Side-chain edits at a nanobody interface with Regulation of enolase protein 1

The nanobody covers a surface made mostly of loops, with a few strand residues, on Regulation of enolase protein 1, a Terrabacteria group protein of the concanavalin A-like superfamily. Every structure here is computed, and every gain or loss in affinity is an estimate rather than a measurement.

Target sequence: MTPQAPPPPAIAGLPPLAWQHTPVAADHHAGRQALSLTAGAGTDWFVDPVGEYRTHNAPALLFDCPDGEFALSARVTVDFAAAFDAGVLCLRIDEEHWAKLCFEYSPQRRPMVVTVVTNGTSDDANAVTVEASSVHLRVLRKGSAYAFHYSLDGSTWQFARLFRLTGAADAPTRVGFLAQSPTGGRCTATFEQISLVDVVPDDLRGGR

Starting nanobody: EVQLVESGGGLVQAGGSLRLSCVASGITSRLVHMAWYRQPPGNERDWVATILFDTTSYADSVKGRFTVSRDNAKNTLYLQMNSLEPEDTATYYCWDVDIDIWGQGTLVTVSS

This is the structural model for those sequences.
Amino acid sequence: MTPQAPPPPAIAGLPPLAWQHTPVAADHHAGRQALSLTAGAGTDWFVDPVGEYRTHNAPALLFDCPDGEFALSARVTVDFAAAFDAGVLCLRIDEEHWAKLCFEYSPQRRPMVVTVVTNGTSDDANAVTVEASSVHLRVLRKGSAYAFHYSLDGSTWQFARLFRLTGAADAPTRVGFLAQSPTGGRCTATFEQISLVDVVPDDLRGGR
Amino acid sequence: EVQLVESGGGLVQAGGSLRLSCVASGITSRLVHMAWYRQPPGNERDWVATILFDTTSYADSVKGRFTVSRDNAKNTLYLQMNSLEPEDTATYYCWDVDIDIWGQGTLVTVSS
């Protein structure tokens, strides 16, 4: 029996949210200003560039991207147990056009910032190993481009990736939060200090 | 119709070893994303190990003692269980994560 998904929470400062695949558990702790998502076993978004394997079952909480420029950021903490457990800020048009900015456990059991851009097939890249228990992640849009940034202190941002998504021009793009446990039994990701603003740096490669 | 059949369970003394097999029949996913779970008597099903492509992950309680592997030529997933403890007593199931099918299970009993 699949549990009934809770209604999507209302999060201050964000447009209405909707589930894209339901989590095992979700909590919005208004007093702590925290969103937690728990992903079940075998959950991921991935389109294998080598063969036929694909999966799209990781739970996500998404809203329609605002018009114009935006930056969505959060401090991400993950209960790492197995390779590829992750807490994620993501963009989604459809199953073949999406992107993930991940705080992720590597096969070497190292927490890392990892990016995946999928335009038909997935293009993965590691950015940095994170020695702290959390990392700040930021997804930005300027013009037709998206960027991924990360910050170890919440105020100094580093550039990770610049890209576009090549989905249909009239298909809406959504942005939000995701948890995954591709090889583990479960994974809980917690998102705090969630911020959505309509001012982005002039130079997306600069990190500012 | 895809079917998973586990075998290799049995009674073993603590400290012993067993190798479980999970044979896939029918049209399969080529065993890309497979997992082992176990259900101890009177308890819920617990995750044991997963293999995704060439990456393996293990529950803390079995790490270092259990090894998951597969042989695609034989359509078989394996679980090598070493240094068995009475707490490993359970029915063991294989799961094809990609197509969401489970085997019927094989019982492992570890005696003191």
């Amino acid at each position: 029996m699949t549990p009934q998904a809770p209604p999507p929470p209302a999060i201050a400062g964000l447009p209405p949210l909707a589930w894209q695949h339901t989590p095992v558990a979700a909590d919005h702790h208004a007093g702590r200003q925290a969103l937690s998502l728990t992903a079940g076993a075998g959950t991921d978004w991935f389109v294998d560039p080598v063969g036929e394997y694909r999966t799209h079952n990781a739970p996500a909480l998404l809203f329609d991207c605002p018009d114009g420029e935006f930056a969505l950021s959060a401090r991400v903490t993950v209960d790492f147990a197995a390779a590829f457990d992750a807490g994620v800020l993501c963009l989604r048009i459809d199953e073949e056009h999406w992107a993930k900015l991940c705080f992720e456990y590597s096969p070497q059991r190292r927490p890392m910032v990892v990016t995946v851009v999928t335009n038909g097939t997935s293009d993965d890249a590691n950015a940095v190993t994170v020695e702290a228990s959390s990392v700040h992640l930021r997804v930005l849009r300027k013009g037709s481009a998206y960027a991924f940034h990360y910050s170890l202190d919440g105020s100094t941002w580093q550039f990770a990736r610049l890209f576009r998504l090549t989905g249909a021009a009239d298909a809406p793009t959504r942005v939000g939060f995701l948890a995954q446990s591709p090889t583990g039994g479960r994974c809980t990701a917690t998102f705090e200090q969630i911020s959505l603003v309509d001012v982005v740096p002039d130079d997306l490669r600069g990190g500012r | 119709e895809v079917q998973l059949v586990e075998s290799g369970g049995g009674l073993v003394q603590a400290g012993g070893s067993l190798r479980l097999s999970c044979v896939a029949s029918g049209i399969t996913s080529r065993l890309v994303h497979m997992a082992w779970y176990r259900q101890p008597p009177g308890n819920e099903r617990d995750w044991v190990a997963t293999i995704l492509f060439d990456t393996t992950s293990y529950a803390d309680s079995v790490k270092g003692r259990f090894t998951v592997s597969r042989d695609n030529a034989k359509n078989t997933l394996y679980l090598q269980m070493n240094s068995l403890e009475p707490e490993d007593t359970a029915t063991y199931y294989c799961w094809d994560v990609d197509i969401d099918i489970w085997g019927q299970g094989t019982l492992v009993t570890v005696s003191s």

Residues are numbered sequentially along each chain, not by an antibody scheme, and belong to the nanobody unless marked as the target's. Each step is compared with the parent sequence, the best design up to that point.

1. Ser57→Phe in CDR2 with Asp98→Tyr in CDR3 is expected to reduce affinity sharply. In the parent sequence, Ser57 hydrogen-bonds to target Thr183 and Asp98 lies against target Tyr53. Two added rings may crowd these sites, but the variant cannot be placed reliably on the target, so its contacts are unknown. Neither edit is kept.

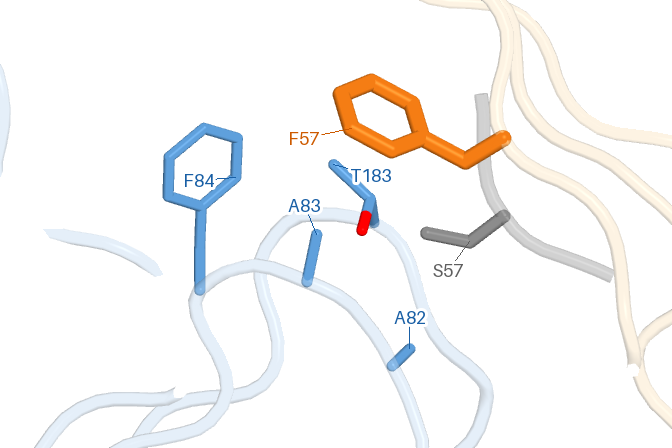
Ser57→Phe near target Ala83, Phe84 and Thr183, with the old side chain gray, the new one orange and target residues blue. Throughout, dashed lines are the polar contacts of just the one model drawn; the text counts only contacts that most of the models share.

2. Pairing Thr50→Arg with Ser57→Phe, both in CDR2, gives a large expected reduction in affinity. The two original residues are small and hydrogen-bond to target Thr183, Thr50 through the target's backbone. Much larger replacements plausibly obstruct this close approach, although the modelled binding position is too uncertain to show it. The parent sequence stays.

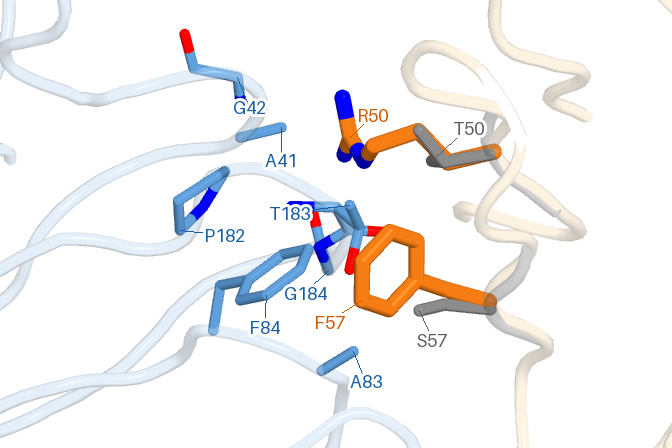
Thr50→Arg and Ser57→Phe, overlaid on the parent's pose, near target Pro182, Thr183 and Gly184.

3. Phe53→Val, Ser57→Thr, Val97→Gln and Asp98→Met together are expected to reduce affinity greatly. Valine removes the CDR2 ring that rests against target Asp48 and Tyr53, while the other edits alter contacts with target Thr183, Gly42 and Tyr53. No dependable complex emerges and no single cause can be identified, so all are dropped.

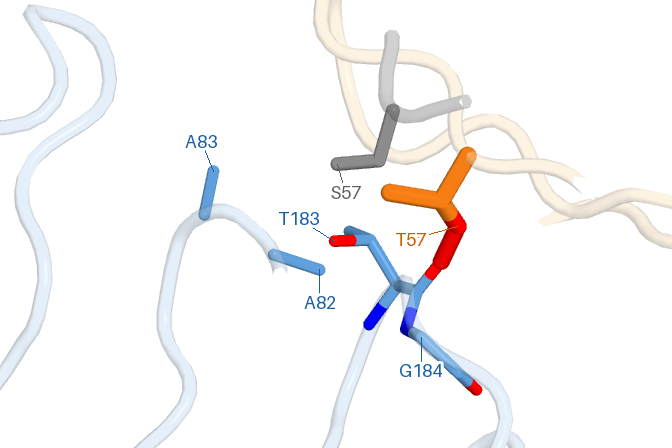
Ser57→Thr beside target Ala82, Ala83, Thr183 and Gly184.

4. With Val32→Ala in CDR1 and Leu52→Asp, Thr55→Met and Ser57→Gly in CDR2, affinity is expected to fall steeply. Leu52 sits against target Tyr53 and Thr183, where a carboxylate could be costly to bury. Val32 also touches target Tyr53, Thr55 meets target Phe84, and glycine removes the hydroxyl at 57. Without a credible binding position these effects cannot be separated, and the set is discarded.

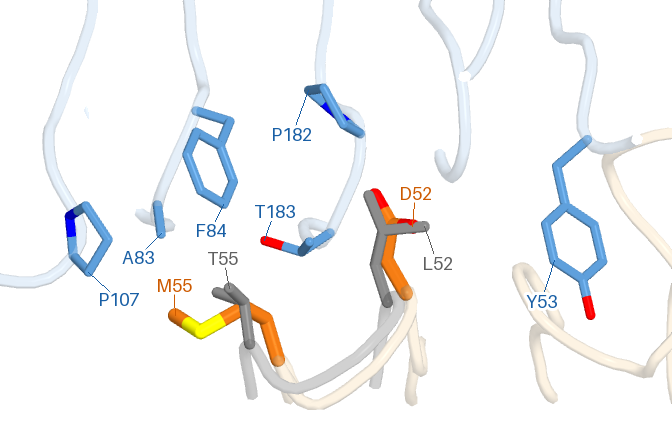
Leu52→Asp and Thr55→Met near target Tyr53, Phe84, Pro107 and Thr183.

5. Ser57→Arg with Asp98→Met is expected to reduce affinity substantially. The edits replace short contacts to target Thr183 and Tyr53 with long side chains, and the arginine might also be repelled by target Arg109. That remains conjecture because the variant's placement is uncertain. The parent sequence is retained.

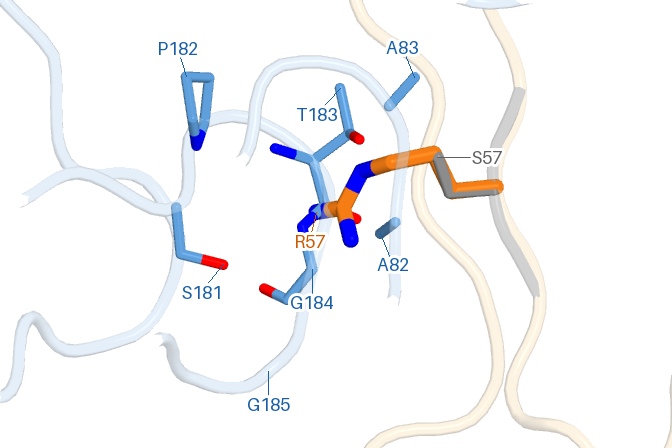
Ser57→Arg, overlaid on the parent's pose, near target Ala82, Ala83 and Thr183.

6. His33→Tyr in CDR1 with Phe53→Tyr in CDR2 is expected to enhance affinity greatly. Tyr33 gives up histidine's hydrogen bond to target Tyr53 but keeps the one to the backbone of target Pro182, and its larger ring lies against target Gly42, Tyr53, Thr55 and Pro182. The nanobody's new Tyr53 keeps its ring contacts, reaches target Glu52 and hydrogen-bonds to target Asp48. Broader packing and a hydroxyl suited to an acidic neighbour probably outweigh the loss of Thr50's hydrogen bond and Thr55's contact with target Phe84. Both edits enter the parent sequence, their separate contributions unknown.

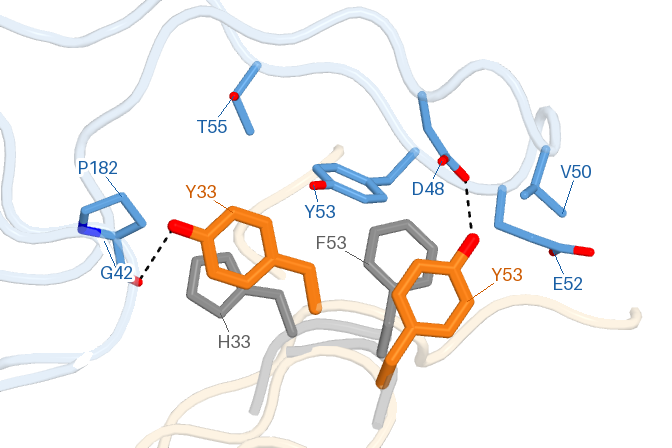
His33→Tyr and Phe53→Tyr among target Gly42, Asp48, Glu52, Tyr53, Thr55 and Pro182.

7. For Thr50→Ser with Leu52→Phe, a large reduction in affinity is expected. Serine lacks a methyl group that may help Thr50 fit against target Thr183, and a rigid ring may not suit the space Leu52 fills between target Tyr53, Phe84 and Thr183. The model offers no trustworthy arrangement to test either idea, and neither edit is adopted.

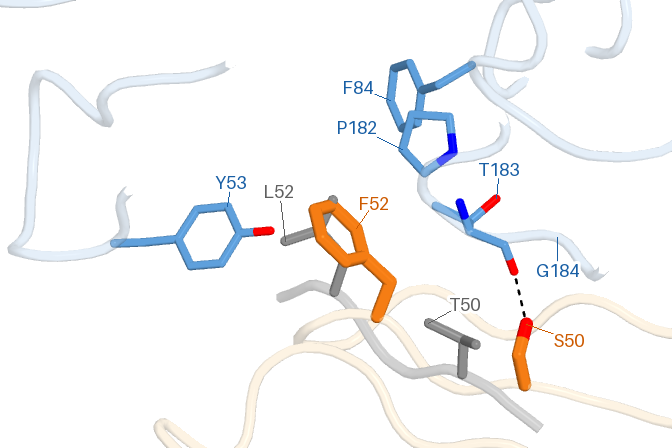
Leu52→Phe and Thr50→Ser near target Tyr53, Phe84 and Thr183.

8. Tyr53→Asp with Asp98→Tyr is expected to reduce affinity markedly. The first edit replaces a ring and its hydrogen bond with a negative charge near target Asp48 and Glu52, inviting repulsion. The second adds bulk where Asp98 touches target Tyr53 and bonds to the backbone of target Arg54. Either could explain why the variant finds no reliable position, and both are set aside.

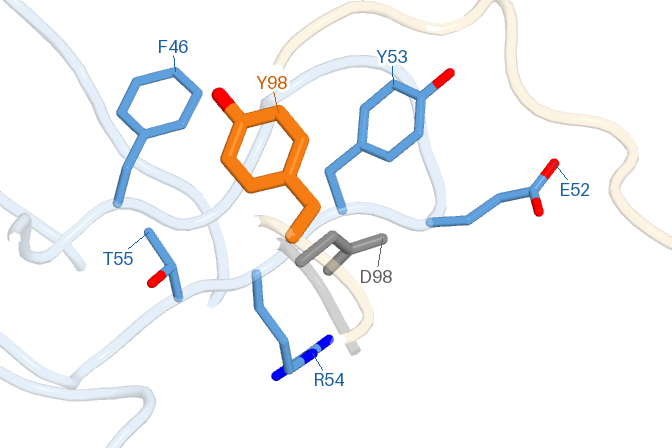
Asp98→Tyr beside target Glu52, Tyr53, Arg54 and Thr55.

9. Combining Ser29→Asp, Val32→Ala, Ser57→Leu and Val97→Gly is expected to reduce affinity considerably. Ser29, in CDR1, has no lasting target contact. The valines, however, lie against target Glu52 and Gly42 respectively, and leucine cannot supply the hydrogen bonds Ser57 makes to target Thr183. Lost packing and an unsuitable nonpolar group are possible causes, but the complex is poorly defined. The parent sequence is unchanged.

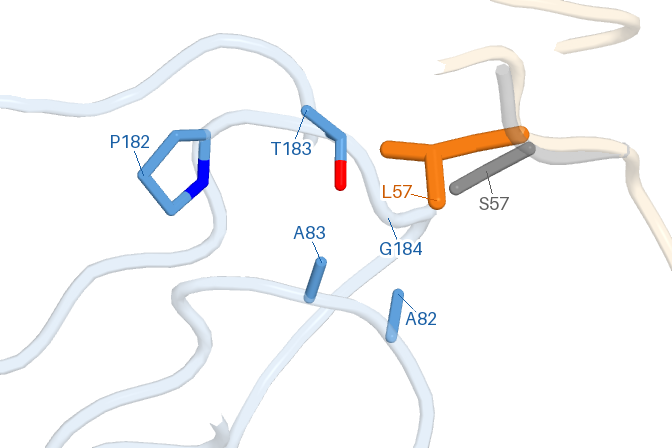
Ser57→Leu, overlaid on the parent's pose, near target Ala82, Ala83 and Thr183.

10. Tyr33→Ile with Trp95→Leu in CDR3 brings a steep expected drop in affinity. Both original rings cover target Gly42, whose lack of a side chain lets flat groups approach the backbone. Smaller, branched residues probably cover it less well, and isoleucine cannot bond to target Pro182 as Tyr33 does. No convincing complex is obtained, and both rings stay.

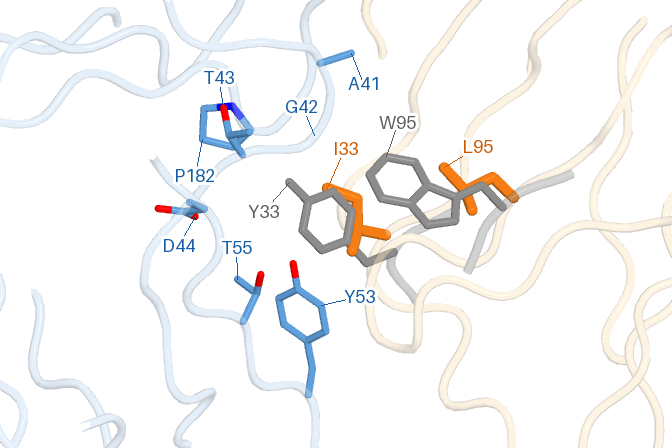
Tyr33→Ile and Trp95→Leu near target Gly42, Tyr53, Thr55 and Pro182.

11. Val32→Ile, Ser57→Glu, Val97→Asn and Asp98→Gly together are expected to enhance affinity. Glu57 trades serine's hydrogen bonds to target Thr183 for a salt bridge with target Arg109 and a bond to the backbone of target Ala83. Asn97 replaces nonpolar contact with hydrogen bonds to target Thr55 and the backbone of target Gly42. Ile32 stays against target Glu52, while Gly98 only grazes target Tyr53 and Arg54. The new polar pairings probably drive the gain, although none is isolated, and they suggest that neither Ser57 nor Asp98 is essential. All four edits are carried forward.

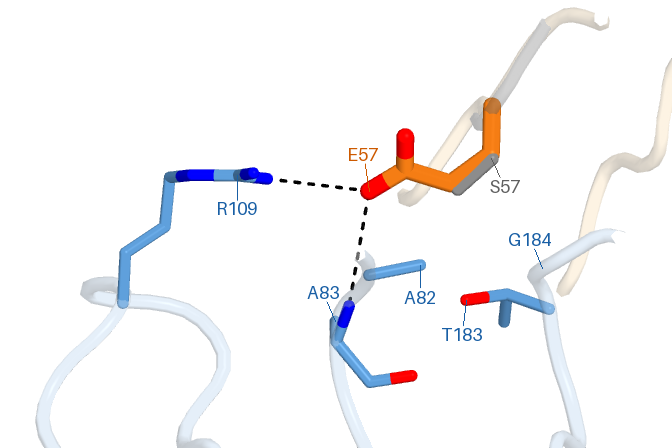
Ser57→Glu with target Ala82, Ala83, Arg109 and Thr183.

12. Leu52→Asn with Gly98→Arg is expected to reduce affinity severely. Asparagine puts a polar amide where leucine meets the rings of target Tyr53 and Phe84, and arginine adds bulk and positive charge near target Arg54. Both are plausible liabilities, though the variant's placement is too doubtful to distinguish them. Neither is kept.

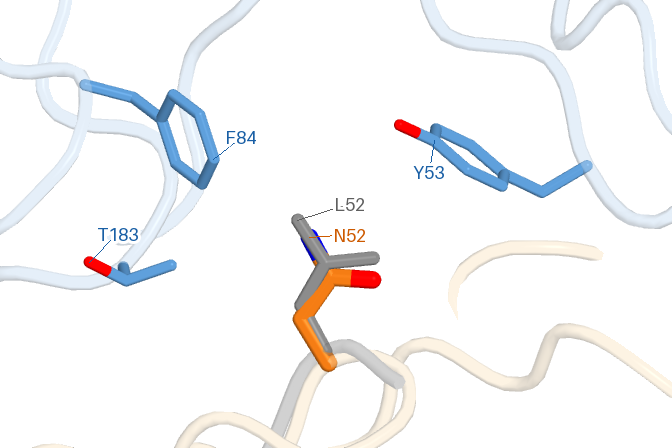
Leu52→Asn, overlaid on the parent's pose, among target Tyr53, Phe84 and Thr183.

13. Under Thr50→Ser and Gly98→Tyr, expected affinity declines greatly. Thr50's contact with target Thr183 may loosen, or a ring at 98 may crowd target Tyr53 and Arg54. Each edit has appeared in another poorly placed variant but never alone, so responsibility remains open. The parent sequence stands.

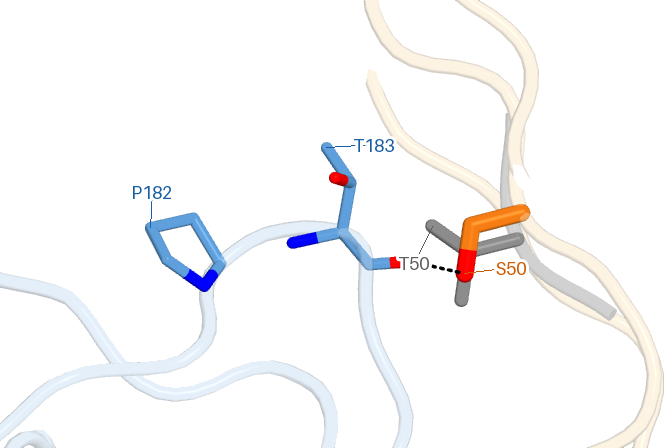
Thr50→Ser beside target Pro182 and Thr183.

14. Arg30→Lys in CDR1 with Asn97→Leu is expected to reduce affinity. Lysine preserves arginine's packing and salt bridge with target Glu52. Leucine still touches target Gly42 but loses the hydrogen bonds to that residue's backbone and to target Thr55. The loss at 97 is therefore the likelier cause, and the pair is not adopted.

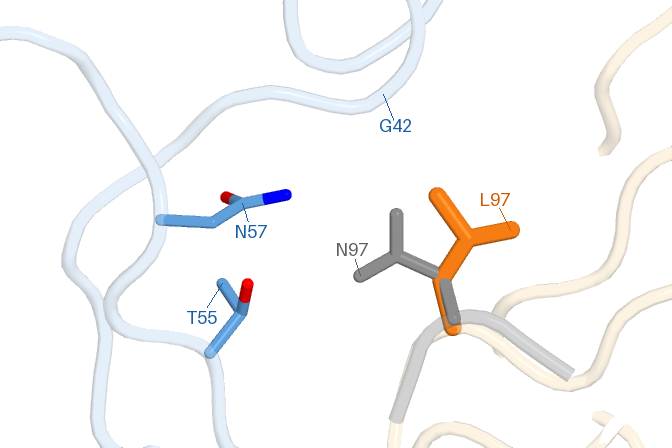
Asn97→Leu near target Gly42, Thr55 and Asn57.

15. Arg30→Tyr with Leu52→Asn is expected to reduce affinity by a wide margin. Tyrosine cannot form the salt bridge to target Glu52, and asparagine again puts a polar group between target Tyr53 and Phe84. The binding position is unresolved, but the recurring loss is consistent with a preference for leucine at 52. Both edits are discarded.

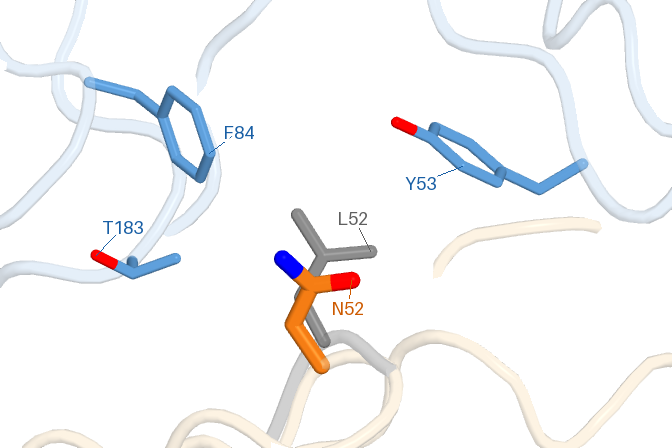
Leu52→Asn, superimposed on the parent's pose, near target Tyr53, Phe84 and Thr183.

16. Thr55→Ile with Ile99→Thr in CDR3 is expected to enhance affinity. Thr55 only brushes target Ala83, Phe84 and Thr183, whereas Ile55 settles against the nonpolar target residues Ala83, Phe84 and Pro107. Position 99 has no stable target contact before or after, so better hydrophobic packing at 55 is the more likely explanation. Elsewhere, Ile32 gains contact with target Tyr53 and Arg30 loses its packing against target Glu52 while keeping the salt bridge. Both edits are retained.

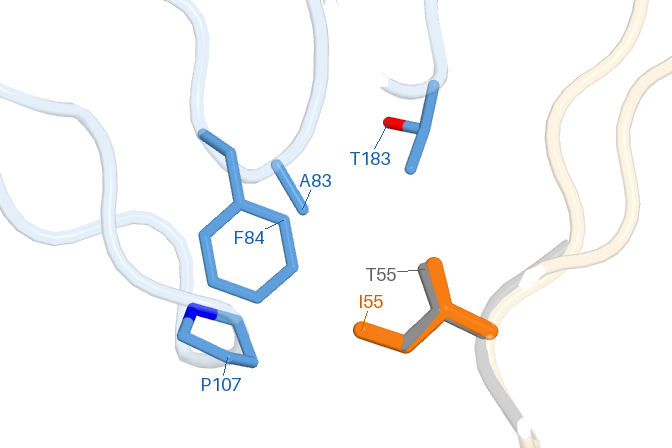
Thr55→Ile with target Ala83, Phe84, Pro107 and Thr183.

The best design overall combines the edits of steps 6, 11 and 16. Its interface is modelled with confidence, and its affinity is expected to be far higher than that of the starting nanobody.

Final sequence: EVQLVESGGGLVQAGGSLRLSCVASGITSRLIYMAWYRQPPGNERDWVATILYDITEYADSVKGRFTVSRDNAKNTLYLQMNSLEPEDTATYYCWDNGTDIWGQGTLVTVSS

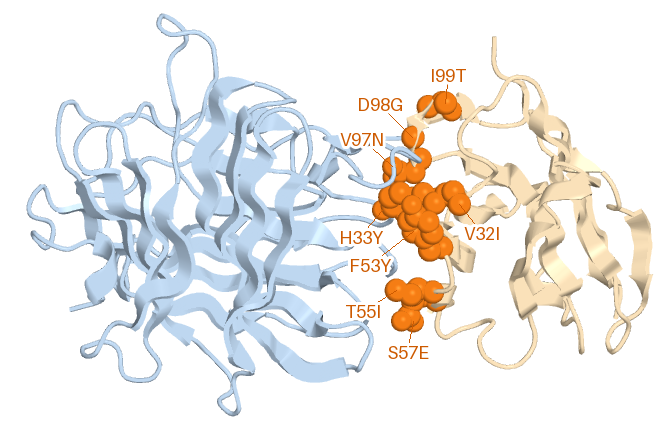
The final complex, with the target pale blue, the nanobody pale orange and side chains that differ from the start as orange spheres.

Against this target, the predictions favor an aromatic and aliphatic core. Tyr33 covers target Tyr53 and Pro182, Trp95 covers target Gly42, and framework Trp47 lies over target Ala41, Gly184 and Gly185. Ile32, Leu52 and Ile55 supply branched nonpolar side chains around target Tyr53 and Phe84, with compact Thr50 against target Thr183.

Around that core, they favor matched polar partners: a positive charge at 30 for target Glu52, tyrosine at 53 for target Asp48, glutamate at 57 for target Arg109, and asparagine at 97 for target Gly42 and Thr55. Glycine is tolerated at 98. They disfavor losing the rings at 33, 53 and 95, replacing Thr50 or Leu52, putting bulky nonpolar or positive residues at 57, adding large side chains at 98, and using leucine at 97. Because every step combines edits, these preferences are inferences from combinations rather than isolated effects.